Q: The target is a DUF5318 domain-containing protein from Actinomycetota: MLATVDYTLAKRALLNDVRTGMTSWTDVCDAHPELMRAAKHVGESSRRDCPVCSKTKLRLVTYVYGDGLREENGRVWPLDVGLSMAADRPGSWCYVVEVCVECQWNHLSEAFVARAV

The starting design is an antibody Fv: VH: EVQLQESGPSLVKPSQTLSLTCSVTGDTDTFHGVSWIRKFPGNKLEYMGYIEDTGDTEYHPSLKSRISITRDTSKNQYYLQLNSVTTEDTATYYCASIKHDVWGAGTTVTVSS VL: DIVLTQSPATLSVTPGDSVSLSCRASQSVGKQLHWYQQKSHESPRLLIKYASYRASGIPSRFSGSGSGTDFTLSINSVETEDFGMYFCQQVDSDPYTFGGGTKLEIK

Predicted complex (target, then binder):
Amino acid sequence: MLATVDYTLAKRALLNDVRTGMTSWTDVCDAHPELMRAAKHVGESSRRDCPVCSKTKLRLVTYVYGDGLREENGRVWPLDVGLSMAADRPGSWCYVVEVCVECQWNHLSEAFVARAV
Amino acid sequence: EVQLQESGPSLVKPSQTLSLTCSVTGDTDTFHGVSWIRKFPGNKLEYMGYIEDTGDTEYHPSLKSRISITRDTSKNQYYLQLNSVTTEDTATYYCASIKHDVWGAGTTVTVSS
Amino acid sequence: DIVLTQSPATLSVTPGDSVSLSCRASQSVGKQLHWYQQKSHESPRLLIKYASYRASGIPSRFSGSGSGTDFTLSINSVETEDFGMYFCQQVDSDPYTFGGGTKLEIK
Repeated sequence: MLATVDYTLAKRALLNDVRTGMTSWTDVCDAHPELMRAAKHVGESSRRDCPVCSKTKLRLVTYVYGDGLREENGRVWPLDVGLSMAADRPGSWCYVVEVCVECQWNHLSEAFVARAV
Repeated sequence: EVQLQESGPSLVKPSQTLSLTCSVTGDTDTFHGVSWIRKFPGNKLEYMGYIEDTGDTEYHPSLKSRISITRDTSKNQYYLQLNSVTTEDTATYYCASIKHDVWGAGTTVTVSS
Repeated sequence: DIVLTQSPATLSVTPGDSVSLSCRASQSVGKQLHWYQQKSHESPRLLIKYASYRASGIPSRFSGSGSGTDFTLSINSVETEDFGMYFCQQVDSDPYTFGGGTKLEIK
């Protein structure tokens, strides 16, 4: 059984703040270099345009957190690898992140955990 | 599905420039760029470098002074140039997707006078 | 550059045997290690990604394990189509590097 969190409303609120000038686009287009490298090399292409620059499709990667991951805890992974890692370790969280490789927009898309029965 | 195919000369003279083309066909929506890898006689593989669909490149330090990897997005083609070749550049040259899950068939290049 | 040392250089087995191939990195690469098969006159084929995750379409008799500096590719019950070269590759640090390969051959 999976518990899931959807970040669509949080994303919409943040983008409204950018559109109205309450938040600078440079404050939201700030993907860490490790995240950018992962998105460029192993990111899964989505069908959604970047909501800030509109120049390219967003790419999806994962972060995985949990007991038993040791030095791999909190690192970025390809979508399929991250999902498999979380499934192998009940109680681990998988965070799906969308990234724009053009402008460095990044935001959580969803998070979930596999639960032991 | 994406397919990759290398093309170019099979024989190059020492001191000349080796120029190869990687042609990409199929479903390119998920294609993010090309790596170039070569296999020497004796089964040694060398990662030469890559170019991402954003245009960013990275080269093996030992090749940096004489390698160029470029692209033509309108043709879905990626190019390798290796300047000032010697007989030690004789190898089978492969292009591969950046995720390394799709490879071309390879093209053997001999550097000889 | 990170050096990957594969052993043994050659492994002679009978179909049906189970085997393990070793790859040792000169420094930790975490789980950033891939395994490839290359048969004669073919291009490399990705088998295992990130130390332990089978690539799409790879039979379950192939498995990978390890982290850090020591990695193993296991083939449970070798089949005749499995003979050929096997290479490891690290993707932790630029430049990416390959091991020297292990030849799996029929006894």

How does it sit on the target?

A: With each chain numbered sequentially, the heavy-chain loops gather around target Lys40, His41 and Arg59. Light-chain tyrosines cover a largely hydrophobic patch that includes target Trp77, Val81 and Met85. Every structure and effect on binding here comes from computation, not experiment.

Q: I'm tempted to drop light-chain D94Y. Would I miss a better binder?

A: No, predicted binding declines sharply. Asp94 in CDR-L3 forms a salt bridge with target Arg37, while the tyrosine design has no reliable pose. The bulky ring may be hard to accommodate.

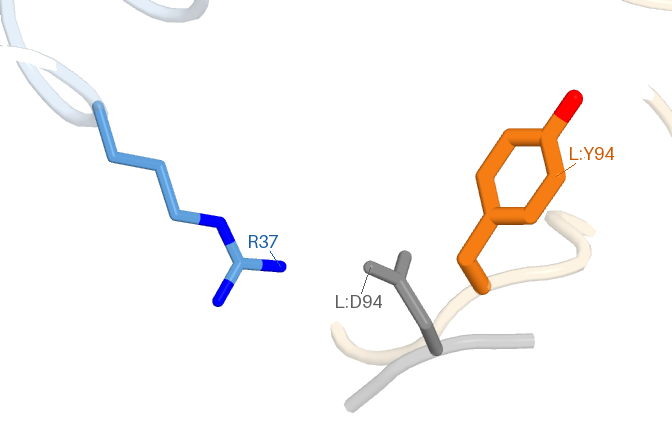
Light-chain D94Y beside target Arg37, with the old side chain gray, the new one orange and the target blue. Here and below, any dashes link polar atoms that lie close in one sampled model; the text goes by what most predictions agree on, which may be fewer bonds.

Q: Can heavy-chain T54V out-bind the running best?

A: No, it is predicted to fall short. Thr54 in CDR-H2 rests against target Val101. Valine is similar in size, so the hydroxyl may matter, but the new complex is too uncertain to show how.

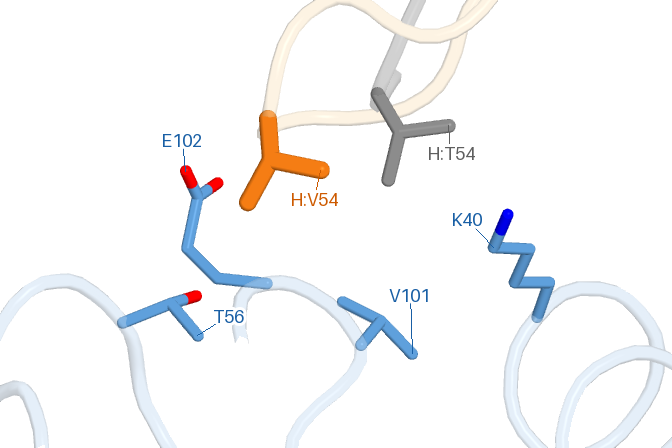
Heavy-chain T54V with target Lys40, Thr56, Val101 and Glu102.

Q: Would you expect light-chain K49H to help engagement?

A: No, I'd expect it to hinder engagement badly. Framework residue Lys49 pairs with target Asp80. Histidine is shorter and mostly neutral, so it probably cannot replace that salt bridge, though its own contacts are unresolved.

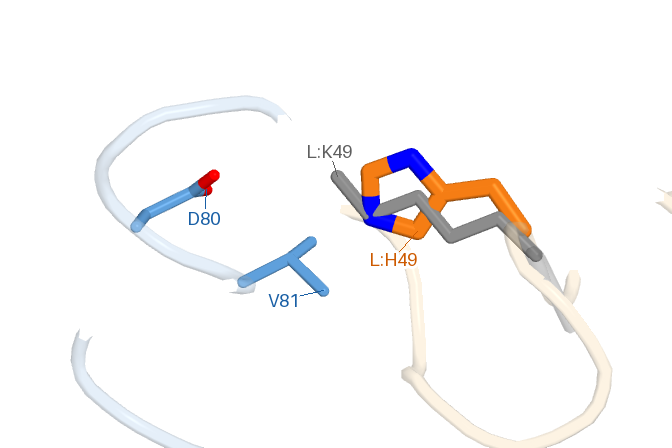
Light-chain K49H with target Asp80 and Val81.

Q: Does heavy-chain T30I improve complementarity?

A: No, modelled binding worsens. Thr30 in CDR-H1 touches target Ser45, and the isoleucine design cannot be placed with confidence. A larger, nonpolar side chain may suit this polar spot poorly.

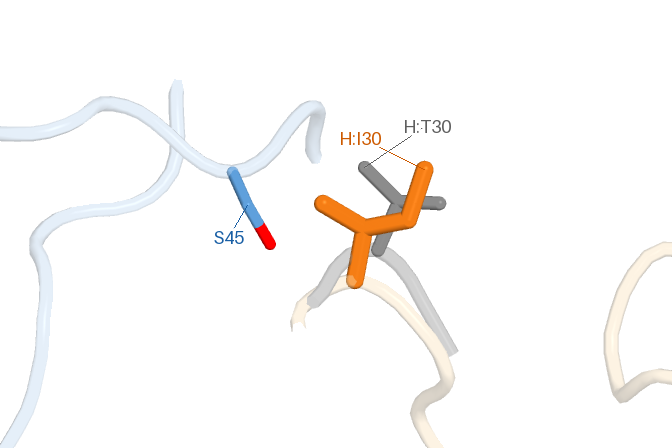
Heavy-chain T30I near target Ser45, with the variant laid onto the earlier pose.

Q: What happens to affinity with heavy-chain I98S?

A: Predicted affinity falls steeply. Ile98 in CDR-H3 lies against target His41. Serine yields no dependable pose, perhaps because it offers that ring too little nonpolar surface.

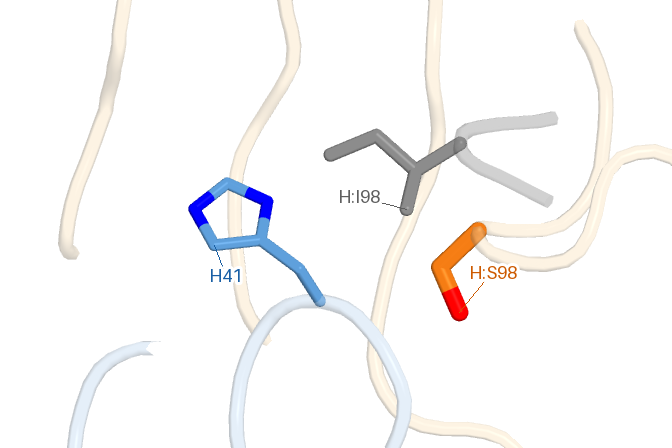
Heavy-chain I98S with target His41.

Q: Give me a call on heavy-chain H100G: keep, cut, or indifferent?

A: Keep; predicted binding improves, and this becomes the running best. Neither residue at this CDR-H3 position holds a lasting contact with the target. Elsewhere, light-chain Lys31 comes near the like-charged target Arg89, so the contacts don't explain the gain.

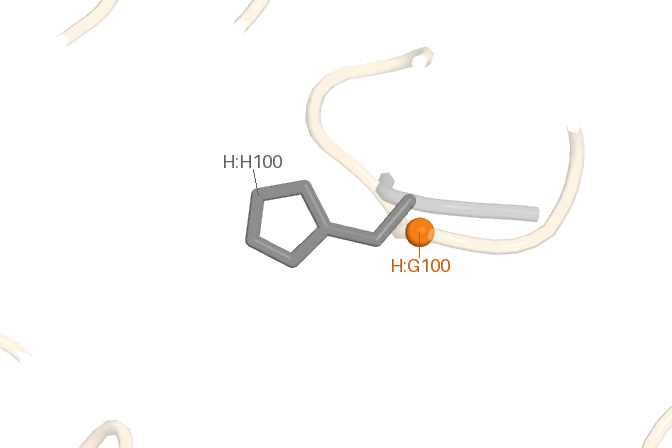
Heavy-chain H100G, with no target residue close enough to draw.

Q: Would dropping heavy-chain H32V mean missing a better binder?

A: No, computed binding declines. His32 in CDR-H1 hydrogen-bonds to the backbone of target Gly43 and leans on Arg59. Valine touches target Ser45 and Arg59 but cannot make that bond, which may be part of the cost. Nearby contacts also rearrange: heavy-chain Glu52 trades its bond to target His41 for a salt bridge with Arg59, and heavy-chain Ile98 loses its contact with His41.

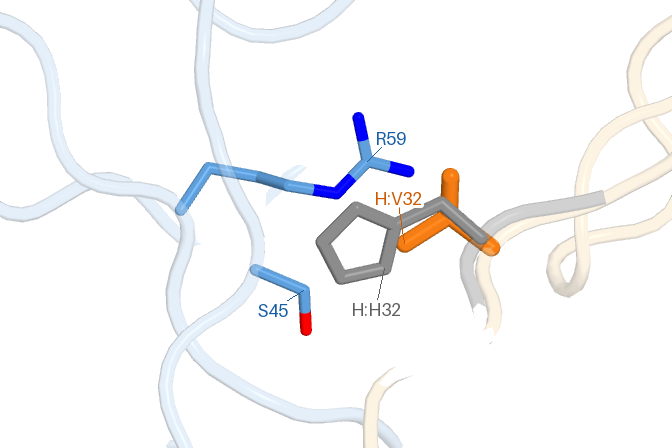
Heavy-chain H32V with target Ser45 and Arg59, the old binder laid onto the new pose.

Q: Can heavy-chain D56S beat the running best?

A: No, it falls short in the prediction. Asp56 in CDR-H2 forms a salt bridge with target Lys40, whereas serine makes no consistent contact. The negative charge appears useful here.

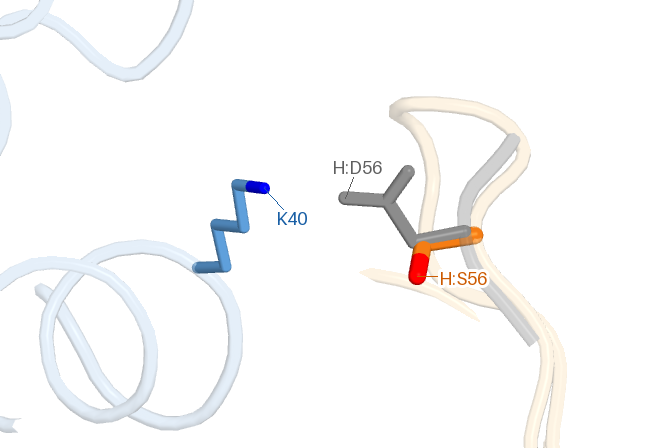
Heavy-chain D56S with target Lys40.

Q: Would you expect heavy-chain H32N to help the binder engage?

A: Yes, it is predicted to help greatly, and it joins H100G in the running best. Asparagine keeps histidine's hydrogen bond to the target Gly43 backbone and adds one to the Lys40 backbone. It also nestles against target His41 and Val42 instead of Arg59. The compact amide seems well matched to this stretch, where a helix gives way to a loop and backbone groups are available for bonding.

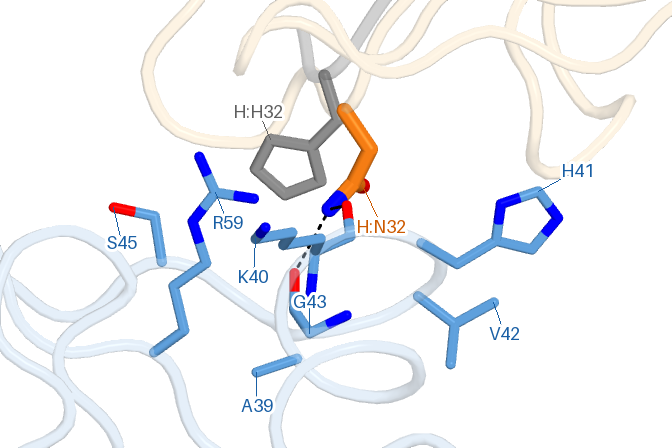
Heavy-chain H32N with target Lys40, His41, Val42, Gly43 and Arg59.

Q: Does light-chain Y50V improve the fit at the interface?

A: No, modelled binding is far worse. Tyr50 in CDR-L2 spans target Trp77, Pro78 and Val81. Valine is probably too small to cover that patch, and no trustworthy pose emerges.

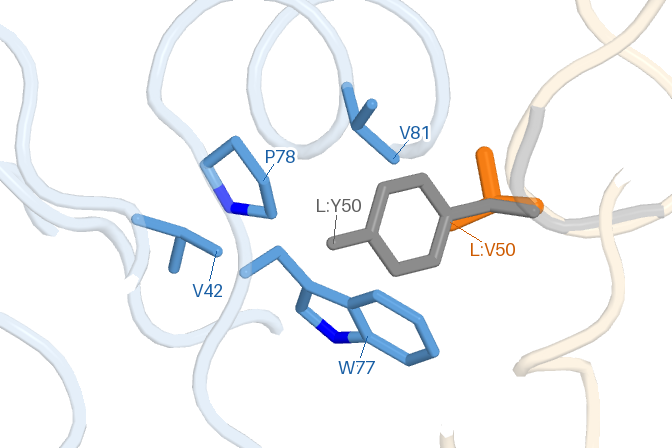
Light-chain Y50V laid onto the earlier pose, with target Val42, Trp77, Pro78 and Val81.

Q: What happens to affinity when light-chain K31L is introduced?

A: Predicted affinity rises, and the mutation is carried forward. Lys31 in CDR-L1 touches target Glu72 and Trp77, with a backbone hydrogen bond to Glu72. Leucine loses the bond but keeps the packing, and light-chain Tyr53 gains a hydrogen bond to target Arg89. Removing a positive charge may make it easier for that arginine to settle nearby.

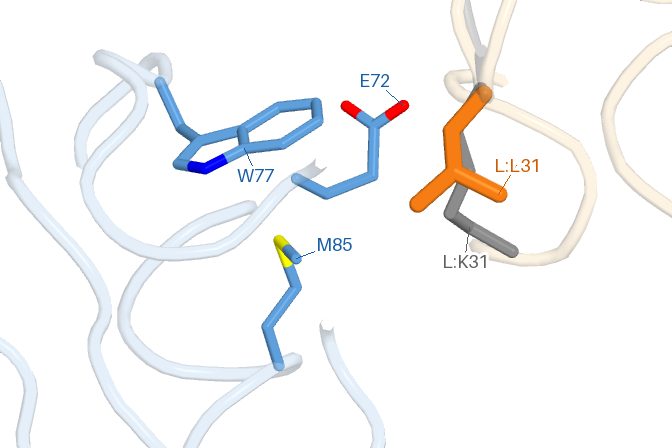
Light-chain K31L with target Glu72, Trp77 and Met85.

Q: What's your call on heavy-chain N32H: keep, cut, or indifferent?

A: Cut; computed binding worsens greatly. The restored histidine bonds to target Gly43 and Arg59, and light-chain Tyr96 gains a bond to target Arg37. However, asparagine's bond to the target Lys40 backbone and its contact with His41 disappear, and these apparently matter more.

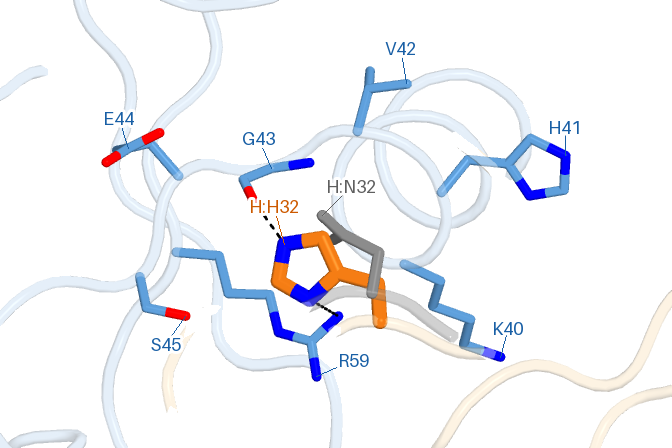
Heavy-chain N32H with target Lys40, His41, Val42, Gly43 and Arg59.

Q: If I drop heavy-chain N32L, do I miss a better binder?

A: No, predicted binding declines. Leucine contacts target Val42 and Arg59 but gives up asparagine's bonds to the target backbone, while light-chain Tyr53 loses its bond to target Arg89. Since polar histidine also fares poorly, this position seems to need asparagine's shape as well as its hydrogen bonding.

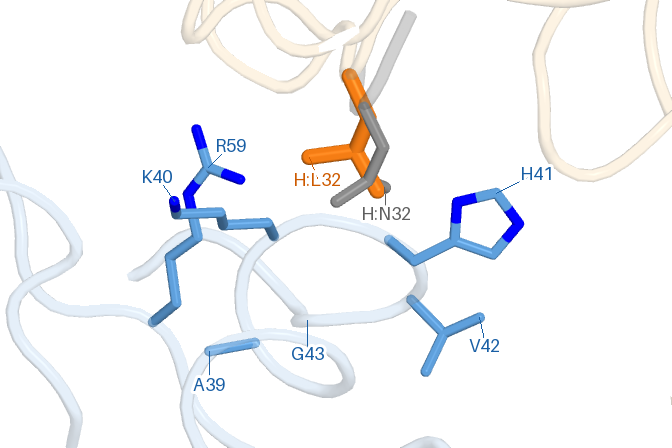
Heavy-chain N32L with target Lys40, Val42, Gly43 and Arg59.

Q: Can light-chain D94N out-bind the running best?

A: No, the prediction is roughly a tie, so Asp94 stays. Asparagine loses the salt bridge to target Arg37 and forms no stable replacement. That suggests the bridge is dispensable, and that tyrosine's penalty has more to do with bulk than with lost charge.

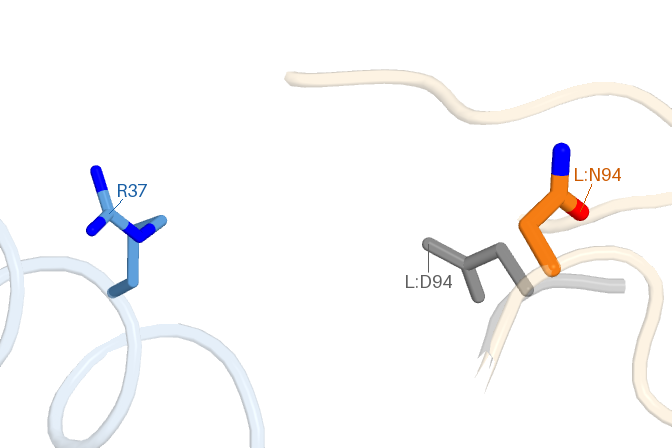
Light-chain D94N with target Arg37.

Q: Should heavy-chain K99H help engagement?

A: No, it is expected to hinder it severely. Lys99 in CDR-H3 lies against target Val42 and bonds to its backbone. Histidine still touches Val42 but bonds to the Gly43 backbone instead. Heavy-chain Asn32 loses its hold on target Lys40, His41 and Val42, which probably outweighs new CDR-H1 contacts with target Ser45 and Arg47.

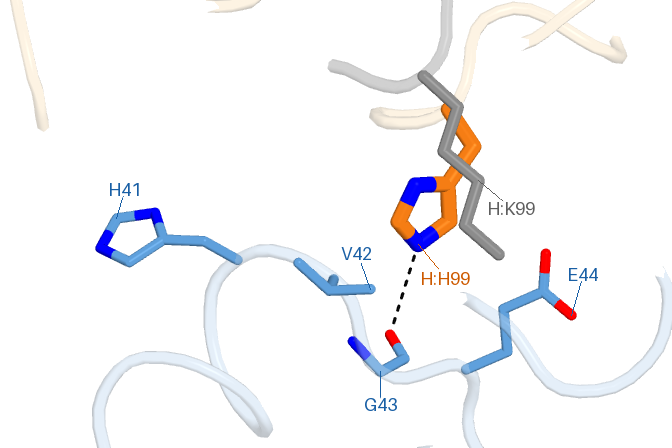
Heavy-chain K99H with target His41, Val42, Gly43 and Glu44.

Q: Does light-chain Y53S improve complementarity?

A: No, predicted binding is much worse. Tyr53 in CDR-L2 covers Val81, Ser84 and Met85 on a target helix and hydrogen-bonds to Arg89. Serine only grazes target Asp80, Val81 and Ser84, so a hydroxyl without the ring's surface and reach seems insufficient.

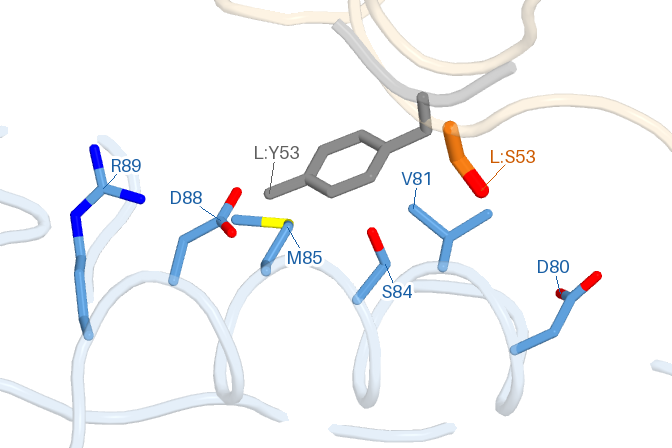
Light-chain Y53S with target Asp80, Val81, Ser84, Met85 and Arg89.

Q: Which design comes out best overall?

A: The one combining heavy-chain H32N/H100G with light-chain K31L. It is predicted to bind far better than the start, with a confidently modelled interface: VH: EVQLQESGPSLVKPSQTLSLTCSVTGDTDTFNGVSWIRKFPGNKLEYMGYIEDTGDTEYHPSLKSRISITRDTSKNQYYLQLNSVTTEDTATYYCASIKGDVWGAGTTVTVSS VL: DIVLTQSPATLSVTPGDSVSLSCRASQSVGLQLHWYQQKSHESPRLLIKYASYRASGIPSRFSGSGSGTDFTLSINSVETEDFGMYFCQQVDSDPYTFGGGTKLEIK

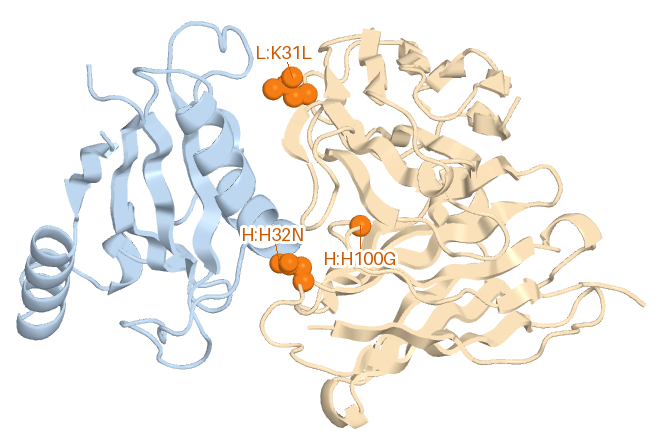
The whole final complex, with the target pale blue, the binder pale orange and side chains that differ from the start as orange spheres.

Q: So what does this target want from a binder?

A: Along target Lys40 to Gly43, the predictions favor hydrogen bonds to the backbone from heavy-chain Asn32 and Lys99. They also favor nonpolar heavy-chain Ile98 against target His41, acidic heavy-chain Asp56 facing target Lys40, and threonine over valine at heavy-chain 54 and over isoleucine at 30. Glycine is preferred to histidine at heavy-chain 100, for unclear reasons.

Around target Trp77 to Met85, they favor the broad aromatic rings of light-chain Tyr50 and Tyr53, neutral Leu31, and positive Lys49 opposite target Asp80. They argue against shrinking those tyrosines or heavy-chain Ile98, swapping light-chain Lys49 or heavy-chain Lys99 for histidine, and putting tyrosine at light-chain 94. At heavy-chain 32, they favor a small amide over either histidine or a hydrophobic side chain.